# Antibody Fv variants against an Opitutae PIN domain nuclease

Target, a PIN domain nuclease from Opitutae: MVLVDTSVWIDFLRQGNEKLKKLLEDGEVVTHPLVIGELHIGNISKRKQFIKLLDDLPAIRECSHTEVLYFIEERKLYGKGIGYFDAAILCSAIIFETPLWTLDKRLDSISEALTSRWR

Starting Fv, with heavy chain (HC) and light chain (LC) each numbered sequentially: VH: EVQLVQSGAEVKKPGESLKISCKGSGYNLRYSYIGWVRQMPGKGLEWMGIILLGNSKTRYSPSFQGQVTISADKSITTAYLQWSSLKASDTAMYYCARKDFTVYYRALDLWGQGTLVTVSS VL: DIVMTQTPLSSPVTLGQPASISCRSSQSLRKLFNYYFLSWLQQRPGQPPRLLIYEASNRFSGVPDRFSGSGAGTDFTLKISRVEAEDVGVYYCMQSLQGTYTFGGGTKVEIK

A model of the two together, with the target as the first chain:
Amino acid sequence: MVLVDTSVWIDFLRQGNEKLKKLLEDGEVVTHPLVIGELHIGNISKRKQFIKLLDDLPAIRECSHTEVLYFIEERKLYGKGIGYFDAAILCSAIIFETPLWTLDKRLDSISEALTSRWR
Amino acid sequence: EVQLVQSGAEVKKPGESLKISCKGSGYNLRYSYIGWVRQMPGKGLEWMGIILLGNSKTRYSPSFQGQVTISADKSITTAYLQWSSLKASDTAMYYCARKDFTVYYRALDLWGQGTLVTVSS
Amino acid sequence: DIVMTQTPLSSPVTLGQPASISCRSSQSLRKLFNYYFLSWLQQRPGQPPRLLIYEASNRFSGVPDRFSGSGAGTDFTLKISRVEAEDVGVYYCMQSLQGTYTFGGGTKVEIK
Repeated sequence: MVLVDTSVWIDFLRQGNEKLKKLLEDGEVVTHPLVIGELHIGNISKRKQFIKLLDDLPAIRECSHTEVLYFIEERKLYGKGIGYFDAAILCSAIIFETPLWTLDKRLDSISEALTSRWR
Repeated sequence: EVQLVQSGAEVKKPGESLKISCKGSGYNLRYSYIGWVRQMPGKGLEWMGIILLGNSKTRYSPSFQGQVTISADKSITTAYLQWSSLKASDTAMYYCARKDFTVYYRALDLWGQGTLVTVSS
Repeated sequence: DIVMTQTPLSSPVTLGQPASISCRSSQSLRKLFNYYFLSWLQQRPGQPPRLLIYEASNRFSGVPDRFSGSGAGTDFTLKISRVEAEDVGVYYCMQSLQGTYTFGGGTKVEIK
């Protein structure tokens, strides 16, 4: 299973992504409620079809706000150029042992350092 | 209604092959993990291994690596447990179970009814 | 592999009285915060196992509130506040922290 963040989904929607397509065909893709929320706000071609695709995928369990705050302090994630949603997504990836795939360089580097990176 | 339905009881002789099935019904199991659990007569539960139906990737318990084959056919939402050469010590009840990945993370939230395998001369 | 040790092996209980089952793991089942990857299963006579408790203390859907789980780290307890006839069976703890799941040896609950 691979937790796919917003950046990968946007790349897929804009220009396609063969890696993501194969993961989808193989049933390996997991969503996150915050990623779904970020995608819903965007301008989406064939919106109804894409939202149905997202709704059919398993969603990883969220950590609570309090847990995310504790995670940020424990892992010293402050001041590293990632947002709160990034930290929340990463918290879920670590707790529920689902490797994260992101195209954001800073989040990818942090994910690798925490041994939560997908390839 | 979501169910895992297993194939019927089997009576076999040592050396014979066997393939038993676990079929999901009432819901799409394409994104599901299906695990296999052995229960020898009068004994507890033993984890055998697991498969992700979508890609057929497996992980075996060390005790069962090389002893059985776990496979899947995602087009019919079915997992399989297979022996190439049965032994009398394979006599047991075999359960399939779904490993949840969301709300009940890693719990075995859905169980098949079991398949009794009897191996005797 | 994480070894799971259950006690007692058998728990004969008078109908309507409480039962308590202990489970100990060979290492902590804690993943970050207070996530404890321990489940309790019930196997009634002649039936498949069913999930009772997940994450040490959370009741699975449809499980009566007379079942409760507690514990942390390496020590966990399943309690049945008032044993009913339908509660007869074998109870197993299970760890799901590691990729190879392991079960306790089981505790038989029976009416005396």

All structures and binding outcomes here are predictions scored by a computer model, not measurements.

## Variant 1: LC Y54Q

LC Tyr54, in the framework, only grazes target Arg61. With glutamine in its place, predicted affinity is essentially unchanged, and the starting design remains the running best. LC Gln54 makes no lasting contact, so the ring probably contributes little.

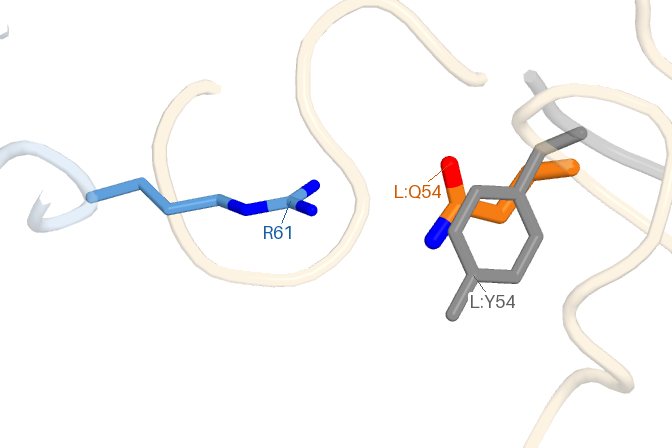
LC Y54Q is shown near target Arg61, with the old side chain gray, the new one orange and target residues blue. Each close-up shows one of several predicted models, with close polar atoms joined by dashes; a bond that most other predictions lack is treated as absent in the text.

## Variant 2: HC N55R

HC Asn55 in CDR-H2 rests against target Asp26 and Glu28, with a backbone-to-backbone hydrogen bond to the first and a hydrogen bond to the second. The variant underperforms in silico and is dropped. It cannot be placed reliably on the target. Arginine complements these acidic residues in charge, but may be too long for a close polar fit.

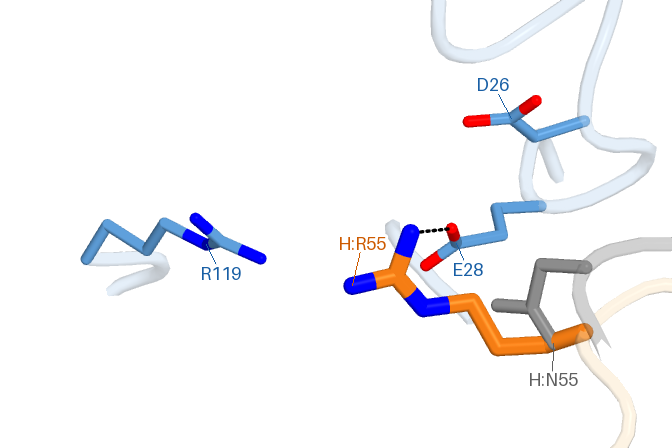
HC N55R is shown with target Asp26, Glu28 and Arg119.

## Variant 3: LC K31R/F33A

In CDR-L1, LC Lys31 touches target Ile95 and forms a salt bridge with Glu97, while LC Phe33 lies against target Glu67, Tyr70, Cys91 and Ile95. Predicted affinity is lower, and neither replacement is kept. The new contacts are uncertain. Stripping a ring from this largely hydrophobic helical surface is a plausible cause, though the two effects are not separated.

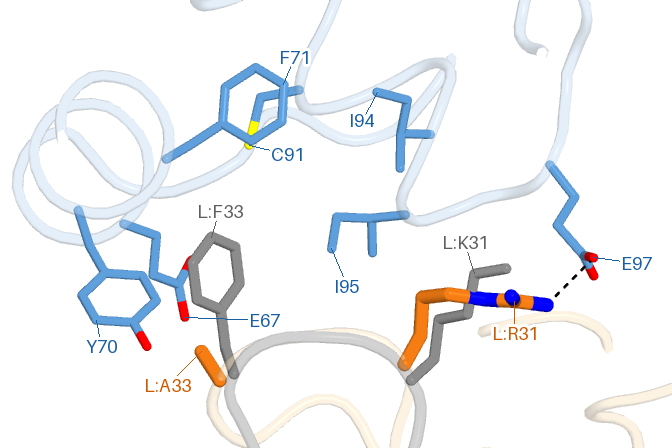
LC K31R/F33A is shown with target Glu67, Tyr70, Cys91, Ile95 and Glu97.

## Variant 4: HC Y31G/L52T

HC Tyr31 in CDR-H1 covers target Gly27, Leu57 and Pro58, and HC Leu52 in CDR-H2 meets target Met1. The variant is far inferior by the score and is discarded. No dependable bound structure emerges. Both replacements remove nonpolar surface, and glycine may also loosen the loop.

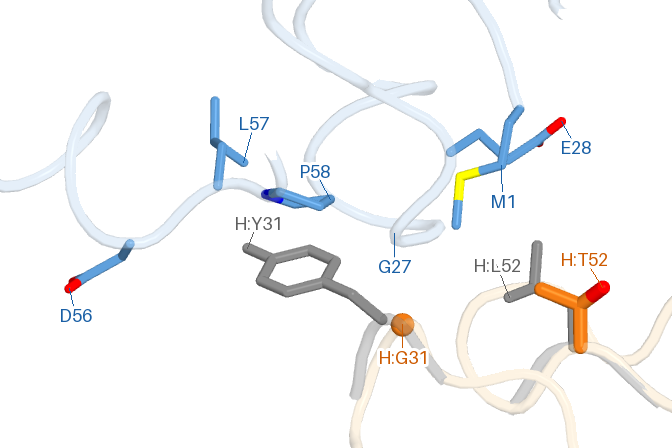
HC Y31G/L52T is overlaid on the earlier design's pose, near target Met1, Gly27, Leu57 and Pro58.

## Variant 5: HC Y31H/T102S

HC Tyr31 contacts target Gly27, Leu57 and Pro58, and HC Thr102 in CDR-H3 sits against target Pro58 and Ala59. The pair outperforms in silico and becomes the running best.

HC His31 retains contact with target Gly27 and Pro58, HC Ser102 hydrogen-bonds to the backbone of target Ala59, and HC Arg30 now reaches target Gly27. Smaller polar side chains may fit these loops more closely, but neither replacement can be credited alone.

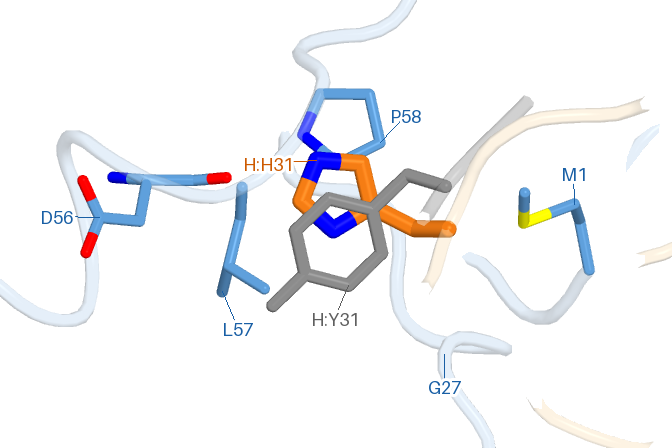
HC Y31H is shown with target Gly27, Asp56, Leu57 and Pro58.

## Variant 6: HC F101L / LC F33A

HC Phe101 in CDR-H3 nestles among target Met1, Val30 and Thr98, while LC Phe33 covers the helical patch around target Tyr70 and Ile95. The replacements are predicted to diminish binding and are set aside. The complex is too uncertain to assign contacts. Both variants containing LC F33A fall behind, which suggests that this ring matters without isolating its effect.

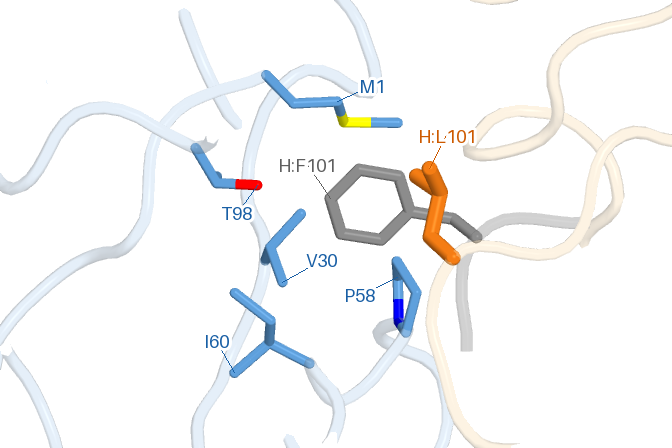
HC F101L is shown with target Met1, Val30 and Thr98.

## Variant 7: HC F101Y / LC F37W

HC Phe101 touches target Met1, Val30 and Thr98, and LC Phe37 in CDR-L1 leans on target Phe96. Predicted affinity is higher, and both replacements join the running best.

HC Tyr101 preserves the packing and adds a hydrogen bond to target Thr98, while LC Trp37 offers target Phe96 a broader ring. The gain could come from the hydroxyl, the larger aromatic surface or both.

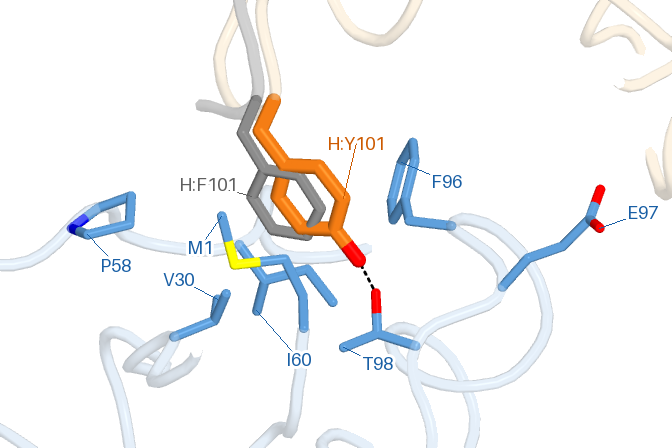
HC F101Y is shown with target Met1, Val30, Phe96 and Thr98.

## Variant 8: HC Y33F / LC Y35R

HC Tyr33 in CDR-H1 contacts target Met1. LC Tyr35 in CDR-L1 hydrogen-bonds to target Glu67 and lies against it, Ile95 and Phe96. The variant is inferior by the score and is not kept.

HC Phe33 still meets target Met1. LC Arg35 forms a salt bridge with target Glu67 and keeps Ile95, but leaves Phe96 and approaches the positive Arg61. LC Lys31 loses target Ile95, and HC His31 loses a hydrogen bond that it makes to the target Asp56 backbone in the running best. Repulsion and lost contacts may outweigh the new salt bridge.

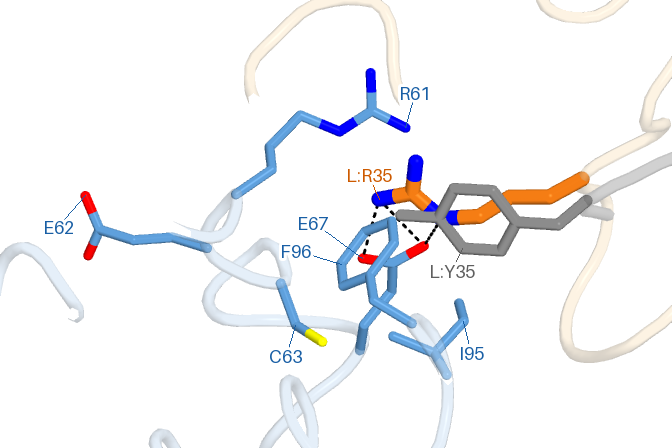
LC Y35R is shown with target Arg61, Glu67, Ile95 and Phe96.

## Variant 9: HC H31V/G54S

HC His31 touches target Gly27 and Pro58 and bonds to the Asp56 backbone. HC Gly54 in CDR-H2 just brushes target Glu25, Asp26 and Gly27. Predicted affinity is much lower, so the running best stands.

HC Val31 keeps the packing but not the hydrogen bond. HC Ser54 bonds to the target Asp26 backbone and touches Gly27. However, HC Asn55 and framework HC Lys74 lose their bonds to the backbones of target Asp26 and Glu25, respectively, and HC Arg30 leaves target Gly27. Serine may disturb this close network, though valine could share the blame.

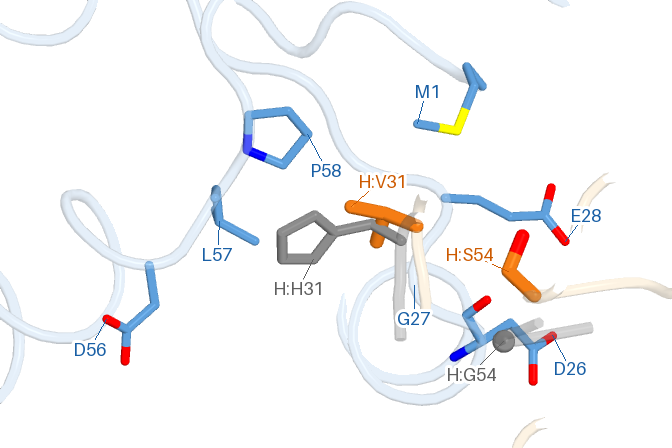
HC H31V/G54S is shown with target Asp26, Gly27, Asp56 and Pro58.

## Variant 10: HC R30Q/Y105T

HC Arg30 in CDR-H1 bonds to the target Glu25 backbone and touches Gly27. HC Tyr105 in CDR-H3 rests on target Phe96 and bonds to its backbone. This pair underperforms in silico and is dropped.

HC Gln30 keeps only target Gly27, and HC Thr105 has no stable contact. Hydrogen bonds from HC Ser102 to target Ala59 and from the HC Val103 backbone to target Arg61 also vanish, suggesting that the tyrosine helps seat CDR-H3.

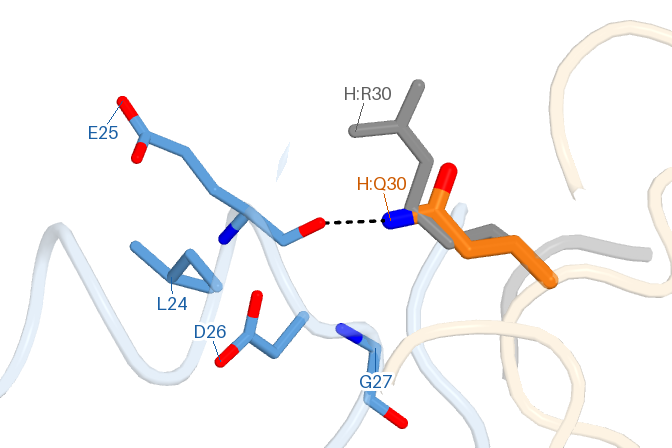
HC R30Q is shown with target Glu25, Asp26 and Gly27.

## Variant 11: HC R106H / LC K31R

HC Arg106 in CDR-H3 and LC Lys31 both form salt bridges with target Glu97, and the lysine also touches target Ile95. The combination is predicted to diminish binding and is not adopted.

HC His106 hardly reaches target Glu97. LC Arg31 keeps its salt bridge but loses target Ile95, and HC His31 loses its bond to target Asp56. Shorter and mostly neutral, histidine is probably a poor substitute for arginine here, although either replacement may contribute.

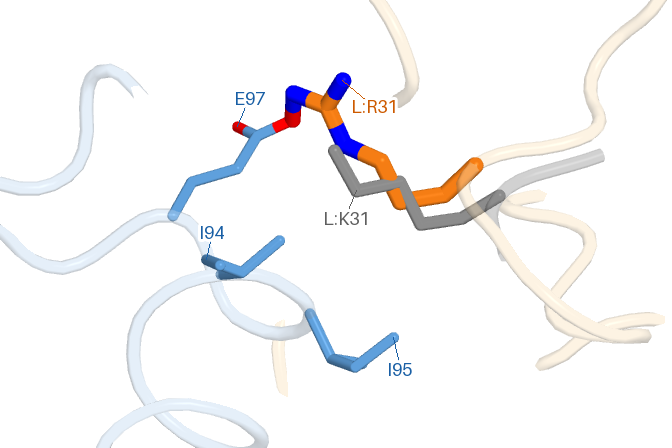
LC K31R is shown with target Ile94, Ile95 and Glu97.

## Variant 12: HC R30T

HC Arg30, which bonds to the target Glu25 backbone and touches Gly27, is now replaced alone. The variant is about level by the score, and arginine stays. HC Thr30 only skims target Glu25, Asp26 and Gly27. The arginine's contacts therefore seem dispensable, making HC Y105T the likelier cause of the loss in variant 10.

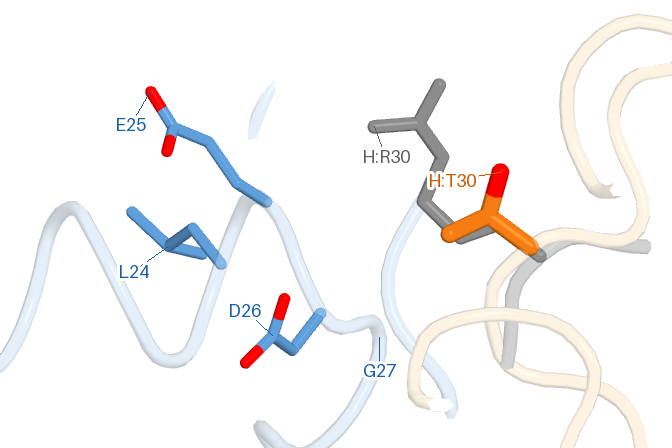
HC R30T is shown with target Leu24, Glu25, Asp26 and Gly27.

## Variant 13: HC Y101R

HC Tyr101 sits among target Met1, Val30 and Thr98, hydrogen-bonding to the last. Arginine underperforms by a wide margin in silico and is rejected. HC Arg101 makes only glancing contact with target Met1, Pro58, Ala59 and Arg61, and LC Lys31 loses target Ile95. This mostly nonpolar site appears to suit a ring much better than a flexible, charged chain.

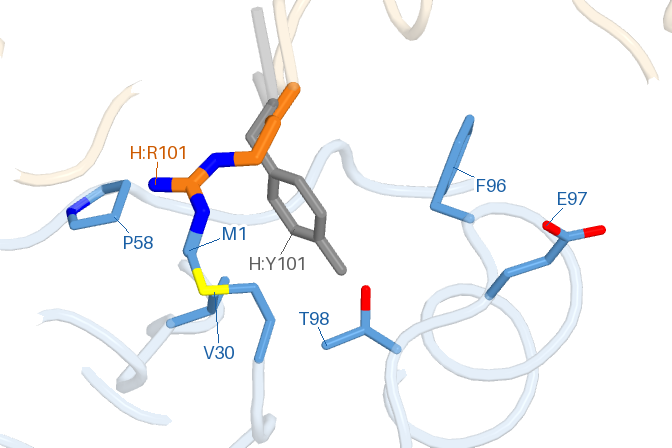
HC Y101R is shown with target Met1, Val30, Pro58 and Thr98.

## Variant 14: LC K31Y

LC Lys31 lies against target Ile95 and pairs with the charge of Glu97. Predicted affinity holds roughly steady, and lysine is retained. LC Tyr31 touches both residues and hydrogen-bonds to the backbones of target Ile94 and Ile95, while LC Tyr35 loses its packing against target Glu67 and Phe96. The new bonds may offset that loss and the missing salt bridge.

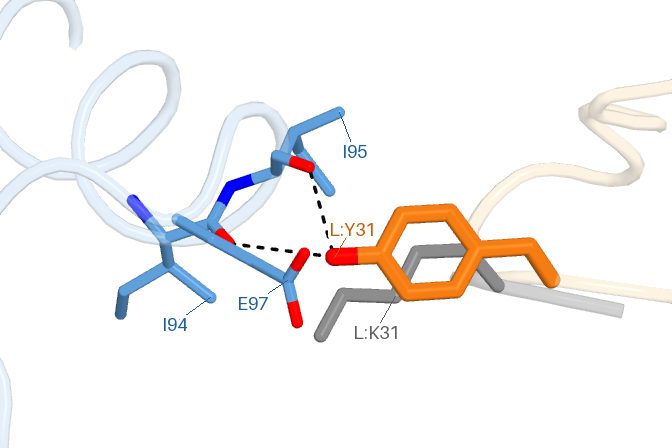
LC K31Y is shown with target Ile94, Ile95 and Glu97.

## Variant 15: HC Y33I

HC Tyr33 rests against target Met1. Isoleucine is predicted to diminish binding sharply and is not carried forward. HC Ile33 has no persistent contact, and the losses spread: HC Arg30 leaves target Gly27, HC His31 loses its bond to target Asp56, and LC Lys31 leaves target Ile95. The flat ring may support the wider interface in a way that a shorter, branched chain cannot.

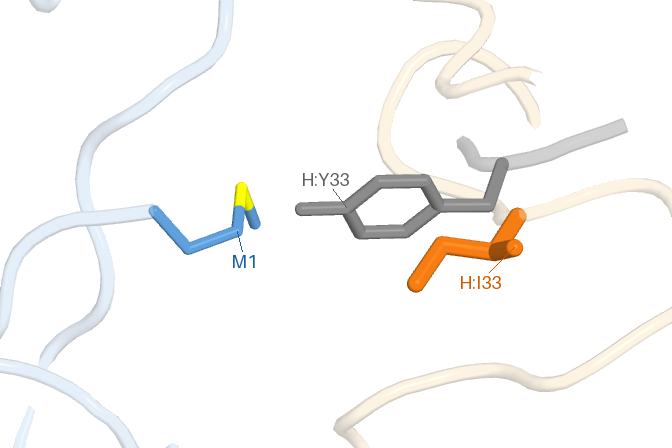
HC Y33I is shown with target Met1.

## Variant 16: LC N58K

LC Asn58 in CDR-L2 makes no consistent contact with the target. The lysine variant is superior by the score and becomes the running best. LC Lys58 lies near target Arg61, where like charges would ordinarily repel, so the contacts do not explain the gain.

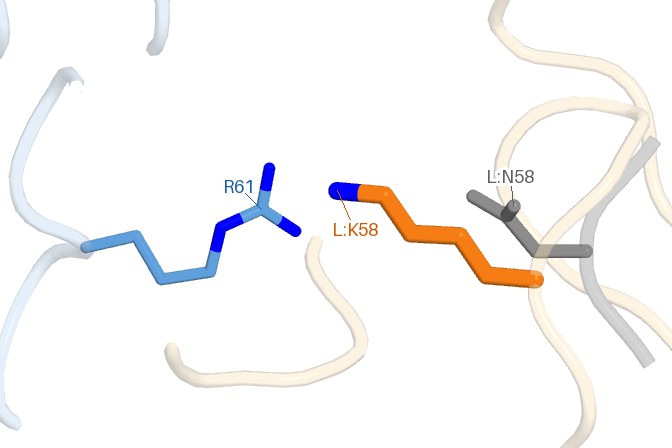
LC N58K is shown with target Arg61.

## Overall best: HC Y31H/F101Y/T102S and LC F37W/N58K

The best design has this sequence: VH: EVQLVQSGAEVKKPGESLKISCKGSGYNLRHSYIGWVRQMPGKGLEWMGIILLGNSKTRYSPSFQGQVTISADKSITTAYLQWSSLKASDTAMYYCARKDYSVYYRALDLWGQGTLVTVSS VL: DIVMTQTPLSSPVTLGQPASISCRSSQSLRKLFNYYWLSWLQQRPGQPPRLLIYEASKRFSGVPDRFSGSGAGTDFTLKISRVEAEDVGVYYCMQSLQGTYTFGGGTKVEIK

Its predicted affinity is much higher than that of the starting Fv, and its interface is modelled with moderate confidence.

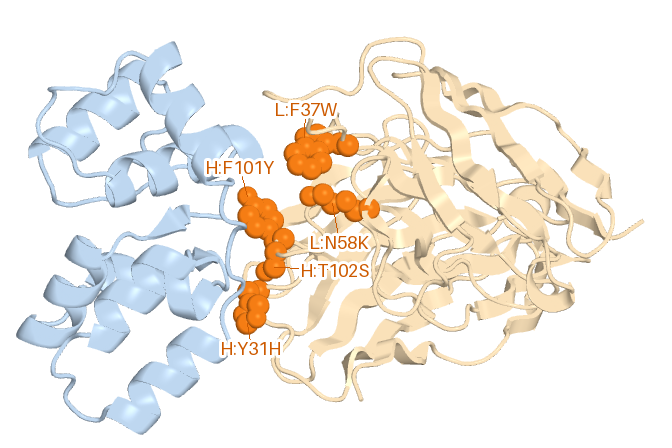
The whole complex is shown with the target pale blue, the binder pale orange and side chains that differ from the start as orange spheres.

## What this target wants from a binder

The predictions favor aromatic side chains at HC 33 and HC 101, around target Met1, Val30 and Thr98, where single replacements give the clearest evidence. Paired replacements also suggest keeping rings at HC 105 and LC 33, 35 and 37, over the surface that includes target Ile95 and Phe96.

Along the target's backbone, compact polar residues are favored: HC His31 together with Ser102, and HC Asn55 beside Gly54. Target Glu97 appears well served by HC Arg106. LC 31 accepts lysine or tyrosine, HC 30 tolerates threonine, and lysine is preferred at LC 58 for reasons that remain unclear.

The predictions argue against trading interface rings for small or aliphatic side chains, and against arginine at HC 55, HC 101 and probably LC 35. A new salt bridge or hydrogen bond is not expected to help binding if it costs the packing and backbone bonds around it.